A phenylalanine sits on one of the target's helices, just along from a run of leucines, and its ring is the landmark of this binding site. The target is a DUF7793 domain-containing protein from Saprospira grandis, possibly only one domain of it, and the binder is a 71-residue minibinder with two helices.

Target sequence: MDCGHLSFIANSNIILLRIEANYYMEQADSLSVRKNLRILAAQKESPVYLLVDMRQIKGASAAGRKVFADKEEPLAEVCALWVKSPLSKLLGNFLLGINKPVFPAAVFKQKEKAIAWIQEQIKE

Starting binder: MSLEEILEEFRHLRRFRHEMRAYFYEELREARRQGDEEAIRKVRAAMRKFKRFYRRARRILERMLEEAERQ

Backbone model:
């Protein structure tokens, strides 16, 4: 995938999506991510537990963002969005408020807090 | 944050504003074309929420820029 790289976080079923620096997400990118997430999670017979490193993302089209909020084919079981700045956190929270996904989603500035939050959601 | 990082955040917020305005206008145009009054109300409410969000986000960046310029 040109938009980023998928890998498991060590000793967990959490999948990290690292979005490429200065990448602009289109609908096709988001659909490819959804497909590959399902394939990768299936290797561990796990639901999709997703951490998105979007600290260096350029942006996303409306069509790309709609895939994230798709109710018929949800992107994940739980998703944390990892951002670098207070502004990016405000932006992420605004977007989650206007296009709420059917799964728990939250925005974090610190990787460790995002991972802990995902683990808390899994235990529920 | 460095001054350069704060200035990049202003550019990011400006791009986001342009993208969200385009999104809202397209949604409003489609809702009007279909005569869907509930959709019109929902888009207009989201636009008002965005206006308040934008003012808050810009105020935060302006304060950070002022602090960085003093140093």
């Amino acid at each position: 995938m040109d938009c980023g790289h998928l890998s498991f976080i060590a000793n967990s079923n959490i999948i990290l999506l690292r979005i490429e620096a200065n990448y602009y997400m289109e609908q096709a990118d988001s659909l490819s991510v959804r497909k590959n997430l399902r394939i990768l999670a299936a290797q561990k017979e796990s639901p999709v537990y997703l951490l998105v490193d979007m600290r260096q993302i350029k942006g996303a089209s409306a069509a790309g963002r709609k895939v994230f909020a798709d109710k018929e084919e949800p992107l994940a079981e739980v998703c944390a969005l990892w951002v670098k700045s207070p502004l990016s956190k405000l932006l992420g929270n605004f977007l989650l408020g206007i296009n709420k996904p059917v799964f728990p989603a939250a925005v974090f500035k610190q990787k460790e807090k995002a991972i802990a939050w995902i683990q808390e959601q899994i235990k529920e | 944050m460095s001054l350069e990082e704060i200035l990049e955040e202003f550019r990011h917020l400006r791009r986001f504003r342009h993208e969200m305005r385009a999104y809202f206008y397209e949604e409003l145009r489609e809702a009007r074309r279909q005569g869907d009054e509930e959709a019109i109300r929902k888009v207009r409410a989201a636009m008002r929420k965005f206006k308040r969000f934008y003012r808050r986000a810009r105020r935060i960046l302006e304060r950070m820029l002022e602090e960085a310029e003093r140093q």

All structures and effects here came from computer prediction, and none was confirmed by experiment.

In the starting model, the binder's F16, F50 and F53 gathered around that phenylalanine, F94, while L13 and I60 met the target's L87 and L90. The binder's E9 and E27 supplied polar contacts. Each trial was built on the best design so far, initially the starting one, and changes were kept only if they improved on it.

Trial 1 made the change F16Q on the binder's first helix, where the ring had rested against the target's L91, F94 and L95. The modelled interaction got weaker. The variant could not be placed reliably on the target, probably because a polar amide is a poor substitute for a ring among greasy side chains.

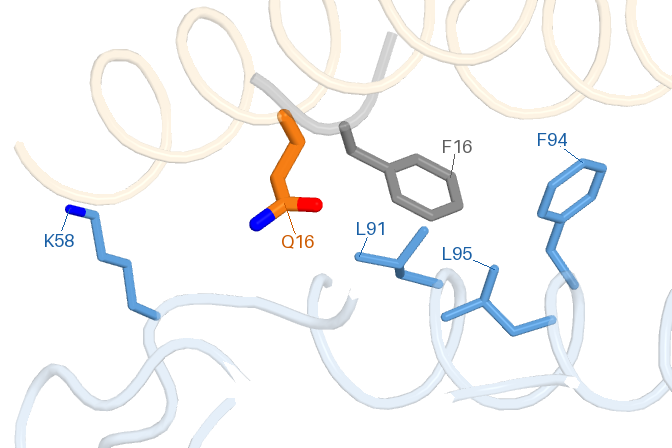
F16Q beside the target's K58, L91, F94 and L95, with the old side chain gray, the new one orange and target residues blue. Dashes in these pictures mark polar contacts in a single prediction; a bond that most other predictions lack is treated as absent in the text.

Trial 2 combined F16W+K49F+F50M. F16 lay in that same hydrophobic patch, while on the second helix K49 grazed the target's F94 and F50 pressed against it. The combination was predicted to weaken binding, and its position on the target was uncertain. All the new side chains were hydrophobic, so greasiness alone was apparently insufficient.

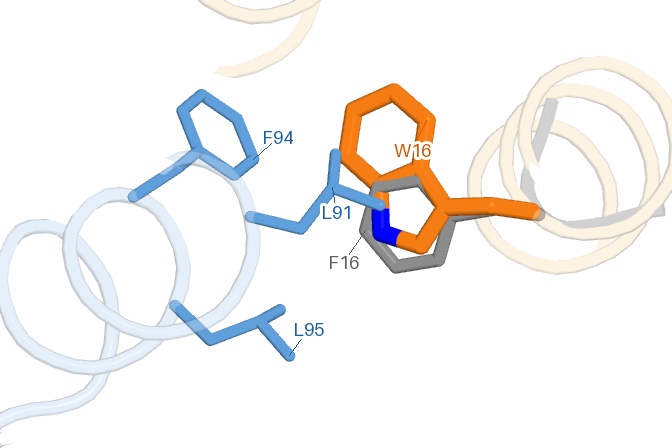
F16W with the target's L91, F94 and L95.

In trial 3, R15Y+M20A+F53W, the binder's R15 had no lasting contact, M20 brushed the target's R65, F94, L95 and I98, and F53 leaned on L90, L91 and F94. This design ranked worse and gave no dependable arrangement. A cavity at position 20 or crowding at 53 was conceivable, but neither was tested separately.

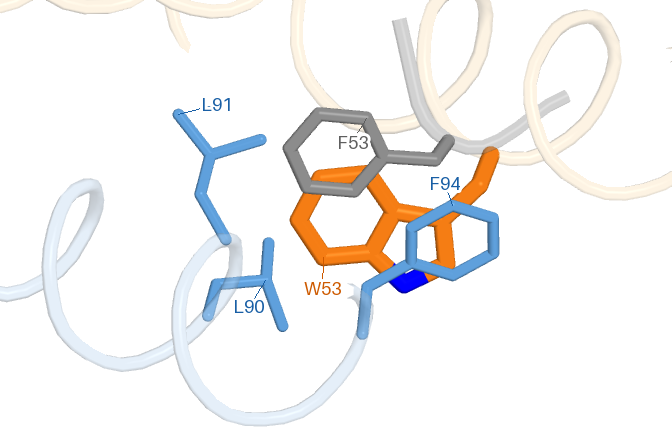
F53W with the target's L90, L91 and F94.

Trial 4 took R15Y alone, replacing the arginine that had no steady partner. It was expected to reduce affinity, and the binder's placement became unclear. The starting contacts do not explain this, though it means R15Y could have accounted for the previous result.

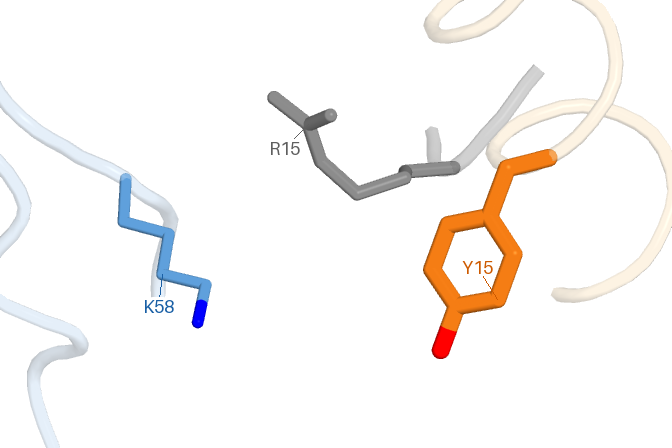
R15Y with the target's K58.

Trial 5, F24L, changed a first-helix ring that only skimmed the target's F94. The change was predicted to be damaging, with no trustworthy model of the complex. Perhaps the ring supported the packing between the binder's helices in a way leucine could not.

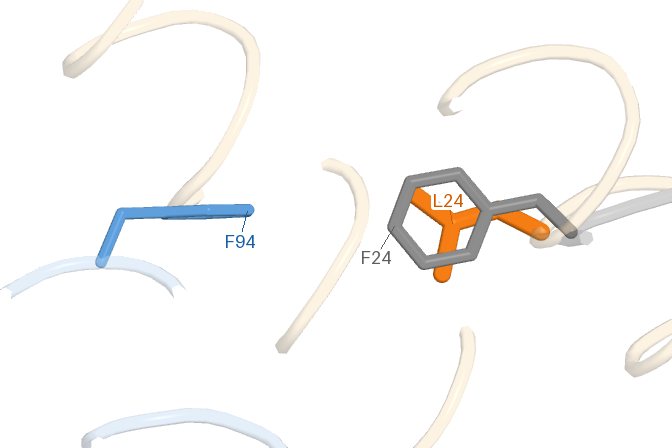
The binder's F24L with the target's F94.

Trial 6 introduced E27Y+R56Y+I60K. The binder's E27 had formed a salt bridge with the target's K66, R56 had lightly touched L90, and I60 had sat against L90. The set was predicted to be tolerated, without a gain, and was not kept. Y27 found no steady partner, Y56 settled against L90, and K60 just reached P86. The tyrosine at 56 may have made up for the lost contacts.

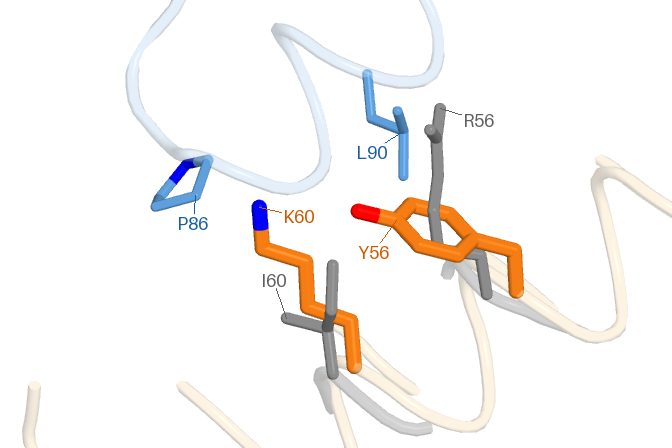
I60K and R56Y with the target's P86 and L90.

Trial 7 was E9L, at a first-helix glutamate that hydrogen-bonded to the target's S85 and lay against L87. Predicted binding weakened, and no reliable binding geometry emerged. Leucine can cover a greasy neighbor but its side chain cannot accept a hydrogen bond, so the link to S85 probably mattered.

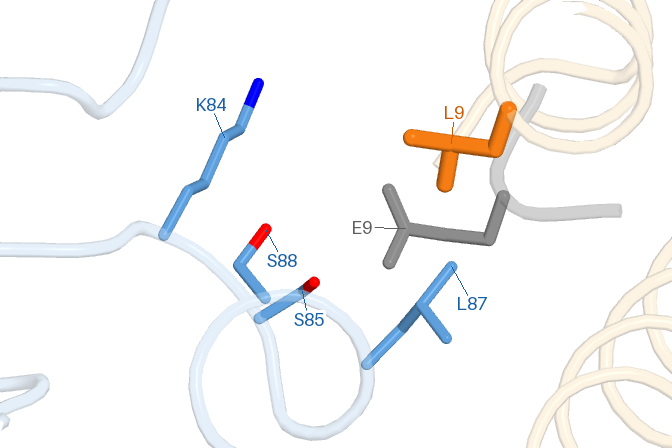
E9L with the target's K84, S85, L87 and S88.

Trial 8 joined L13A+R15F+F16Y. L13 had rested on the target's L87, R15 had no regular contact, and F16 met L91, F94 and L95. The result ranked worse and could not be positioned with confidence. Less cover for L87, a hydroxyl in a greasy patch, or another ring at position 15 could each have contributed.

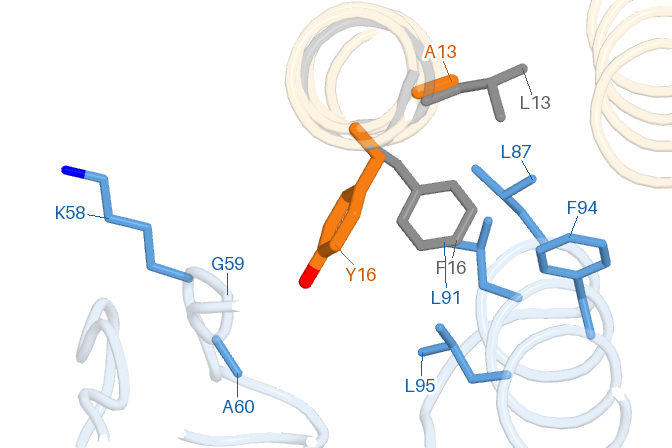
F16Y and L13A, laid onto the earlier design's pose, with the target's K58, G59, A60, L87, L91, F94 and L95.

Trial 9 tested E9S+H12S+F53W. Besides E9's hold on the target's S85 and L87, this affected H12, at the fringe of S88 and L91, and F53, against L90, L91 and F94. The modelled interaction weakened, leaving the new contacts uncertain. Serine may have been too short to reach S85, although the other changes clouded that reading.

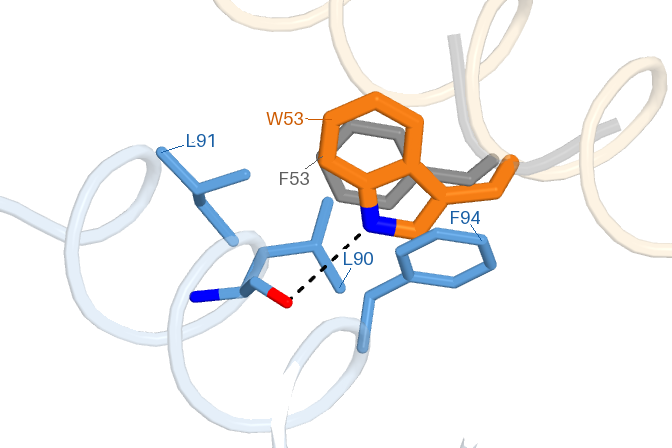
F53W with the target's L90, L91 and F94.

In trial 10, A57F replaced a second-helix alanine that just touched the target's L87 and L90. A loss of affinity was predicted, and the model offered no convincing fit. The alanine probably occupied a space too tight for a ring.

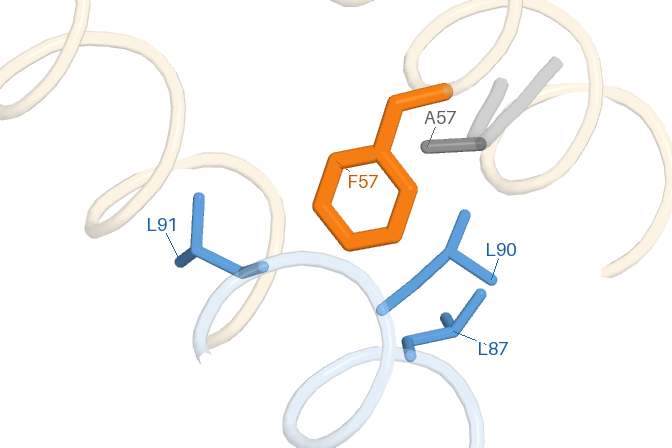
A57F with the target's L87, L90 and L91.

Trial 11, E19D, shortened a first-helix acid in faint contact with the target's Y24 and A60. The ranking stayed about level, so E19 remained. The aspartate still brushed Y24, and keeping the charge at a marginal contact presumably disturbed little.

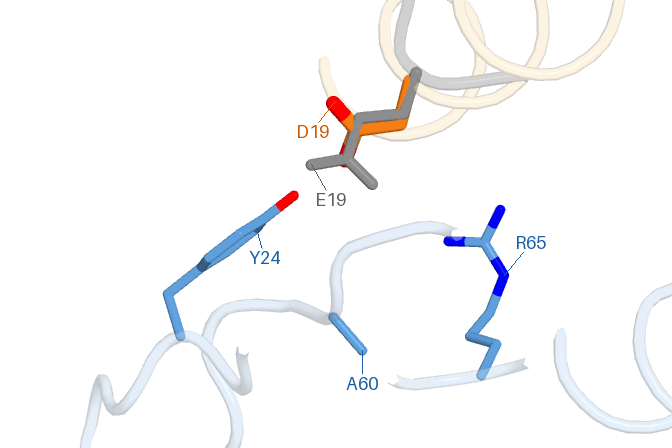
E19D with the target's Y24, A60 and R65.

Trial 12 made A46Y on the second helix, where alanine had grazed the target's F94. Expected affinity was essentially unchanged, and the change was not adopted. The tyrosine lay against I98, suggesting that there was room here but little to gain from filling it.

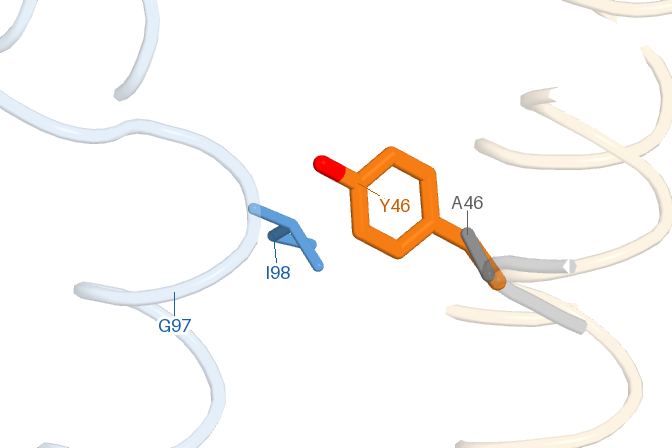
A46Y with the target's G97 and I98.

Trial 13 combined Y23W+F53Y+L61A. The binder's Y23 had leaned on the target's A62, F53 on L90, L91 and F94, and L61 very lightly on L87. Together the changes were predicted to be damaging, and the binder had no well-defined placement. Extra bulk at 23 or 53 might have been responsible, as might the trimmed leucine.

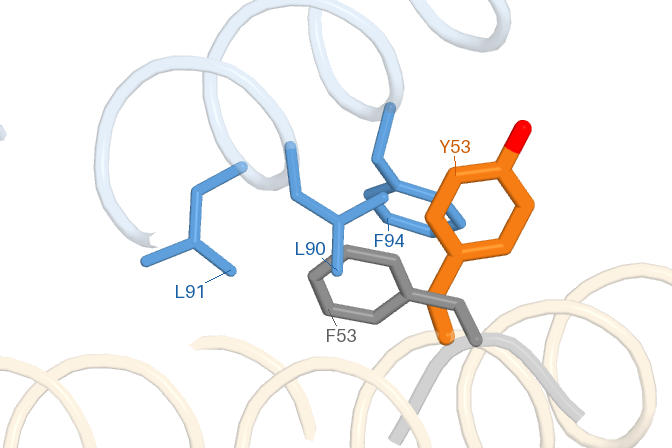
F53Y with the target's L90, L91 and F94.

Trial 14 was M1L+M20F+F50W. M1, at the binder's tip, had no stable contact, M20 skimmed the target's R65, F94, L95 and I98, and F50 adjoined F94. The design ranked worse, with its orientation in doubt. Enlarging two neighbors of F94 at once may have overfilled the space.

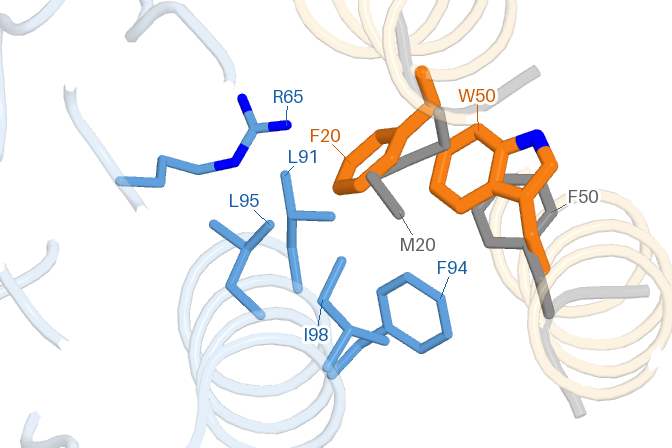
M20F and F50W with the target's R65, L91, F94, L95 and I98.

Trial 15 applied E9G+Y23A+K49F, at residues that had respectively met the target's S85 and L87, rested on A62 and grazed F94. This was predicted to weaken binding, and no credible complex resulted. Glycine removes the side-chain hydrogen bond and tends to loosen helices, a plausible cause, though not an isolated one.

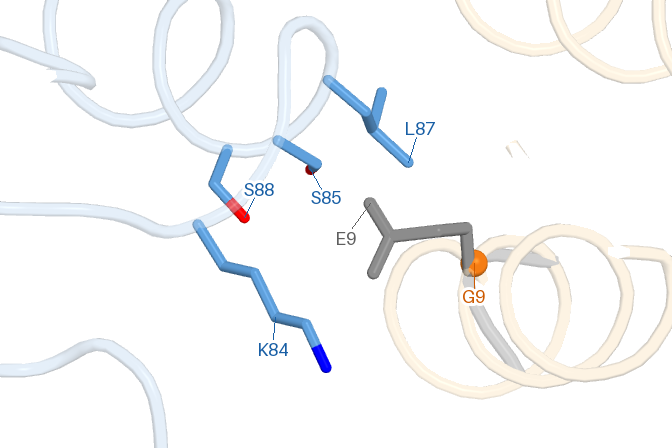
E9G with the target's K84, S85, L87 and S88.

Trial 16, Y23Q, replaced the first-helix ring that lay on the target's A62. The modelled interaction got far stronger, and this became the best design so far. Q23 hydrogen-bonded to the target's Y24 and R65 and to the backbone of A60, and it nestled against S61. Elsewhere, the binder's A46 came to rest on I98. A slender amide, able to donate and accept hydrogen bonds, probably suited this polar corner better than a ring. Neither the tryptophan nor the alanine tried in earlier combinations could offer that pairing.

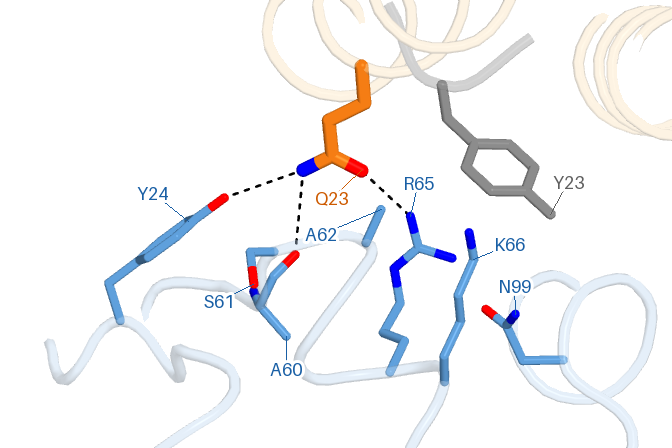
Y23Q with the target's Y24, A60, S61, A62, R65, K66 and N99.

Trial 17 added H12D+F53E+E62L to the Q23 design. There, H12 lay against the target's L87, F53 against L90, L91 and F94, and E62 had no consistent contact. The set was predicted to be advantageous and was kept. D12 stayed by L87 and formed a salt bridge with K58, E53 lay against N93 and hydrogen-bonded to it, and L62 remained without a partner.

The binder also shifted. Its E8 paired with K58, R15 reached the target's Y24, and F16 moved off F94 and L95 to meet R65, while Q23 lost its bond to the A60 backbone. The new polar pairs probably outweighed the lost ring contacts, but no single change could be credited.

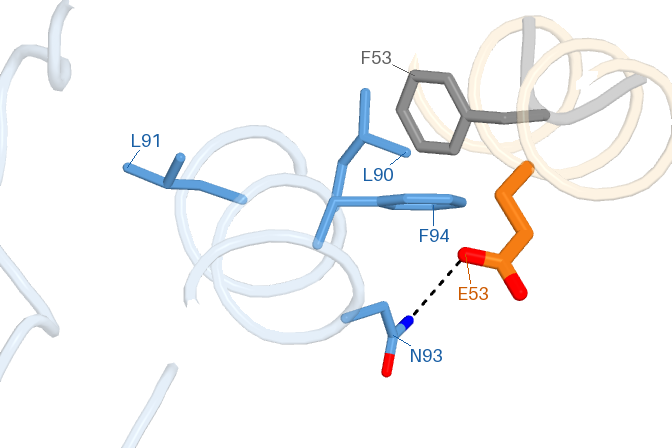
F53E with the target's L90, L91, N93 and F94.

The best design overall carried H12D+Y23Q+F53E+E62L. It ranked far better than the start, and its interface was predicted with confidence.

Final binder: MSLEEILEEFRDLRRFRHEMRAQFYEELREARRQGDEEAIRKVRAAMRKFKREYRRARRILLRMLEEAERQ

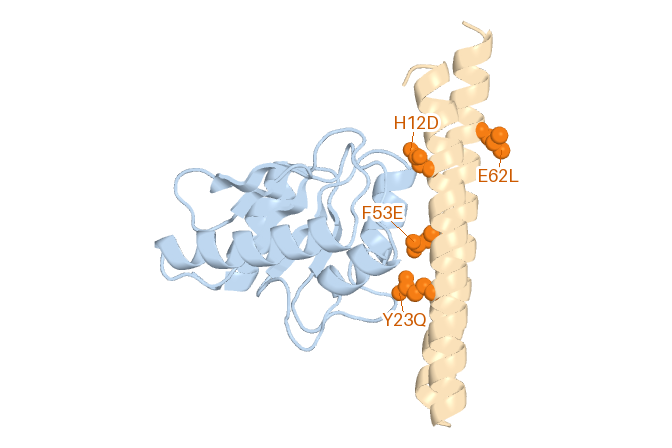
The whole final complex, with the target pale blue, the binder pale orange and side chains that differ from the start as orange spheres.

The predictions favored a hydrophobic center bordered by well-matched polar groups. In the final model, the binder's L13 covered the target's L87, F16 met L90, L91 and R65, and M20, F24 and F50 surrounded F94. The binder's A57, I60, L61 and M64 lay along P86. Single changes supported phenylalanine at 16 and 24 and a small residue at 57.

Around that center, the best-supported choice was glutamine at 23, which bonded to the target's R65. The predictions also favored glutamate at 9 for S85 and, as part of a combination, acids at 12 and 53 for K58 and N93. The binder's E8 and E19 added salt bridges to K58 and R65. On this evidence, the things to avoid were a polar amide at 16, leucine at 9 or 24, tyrosine at 15, a ring at 57 and, less certainly, extra bulk around the target's F94.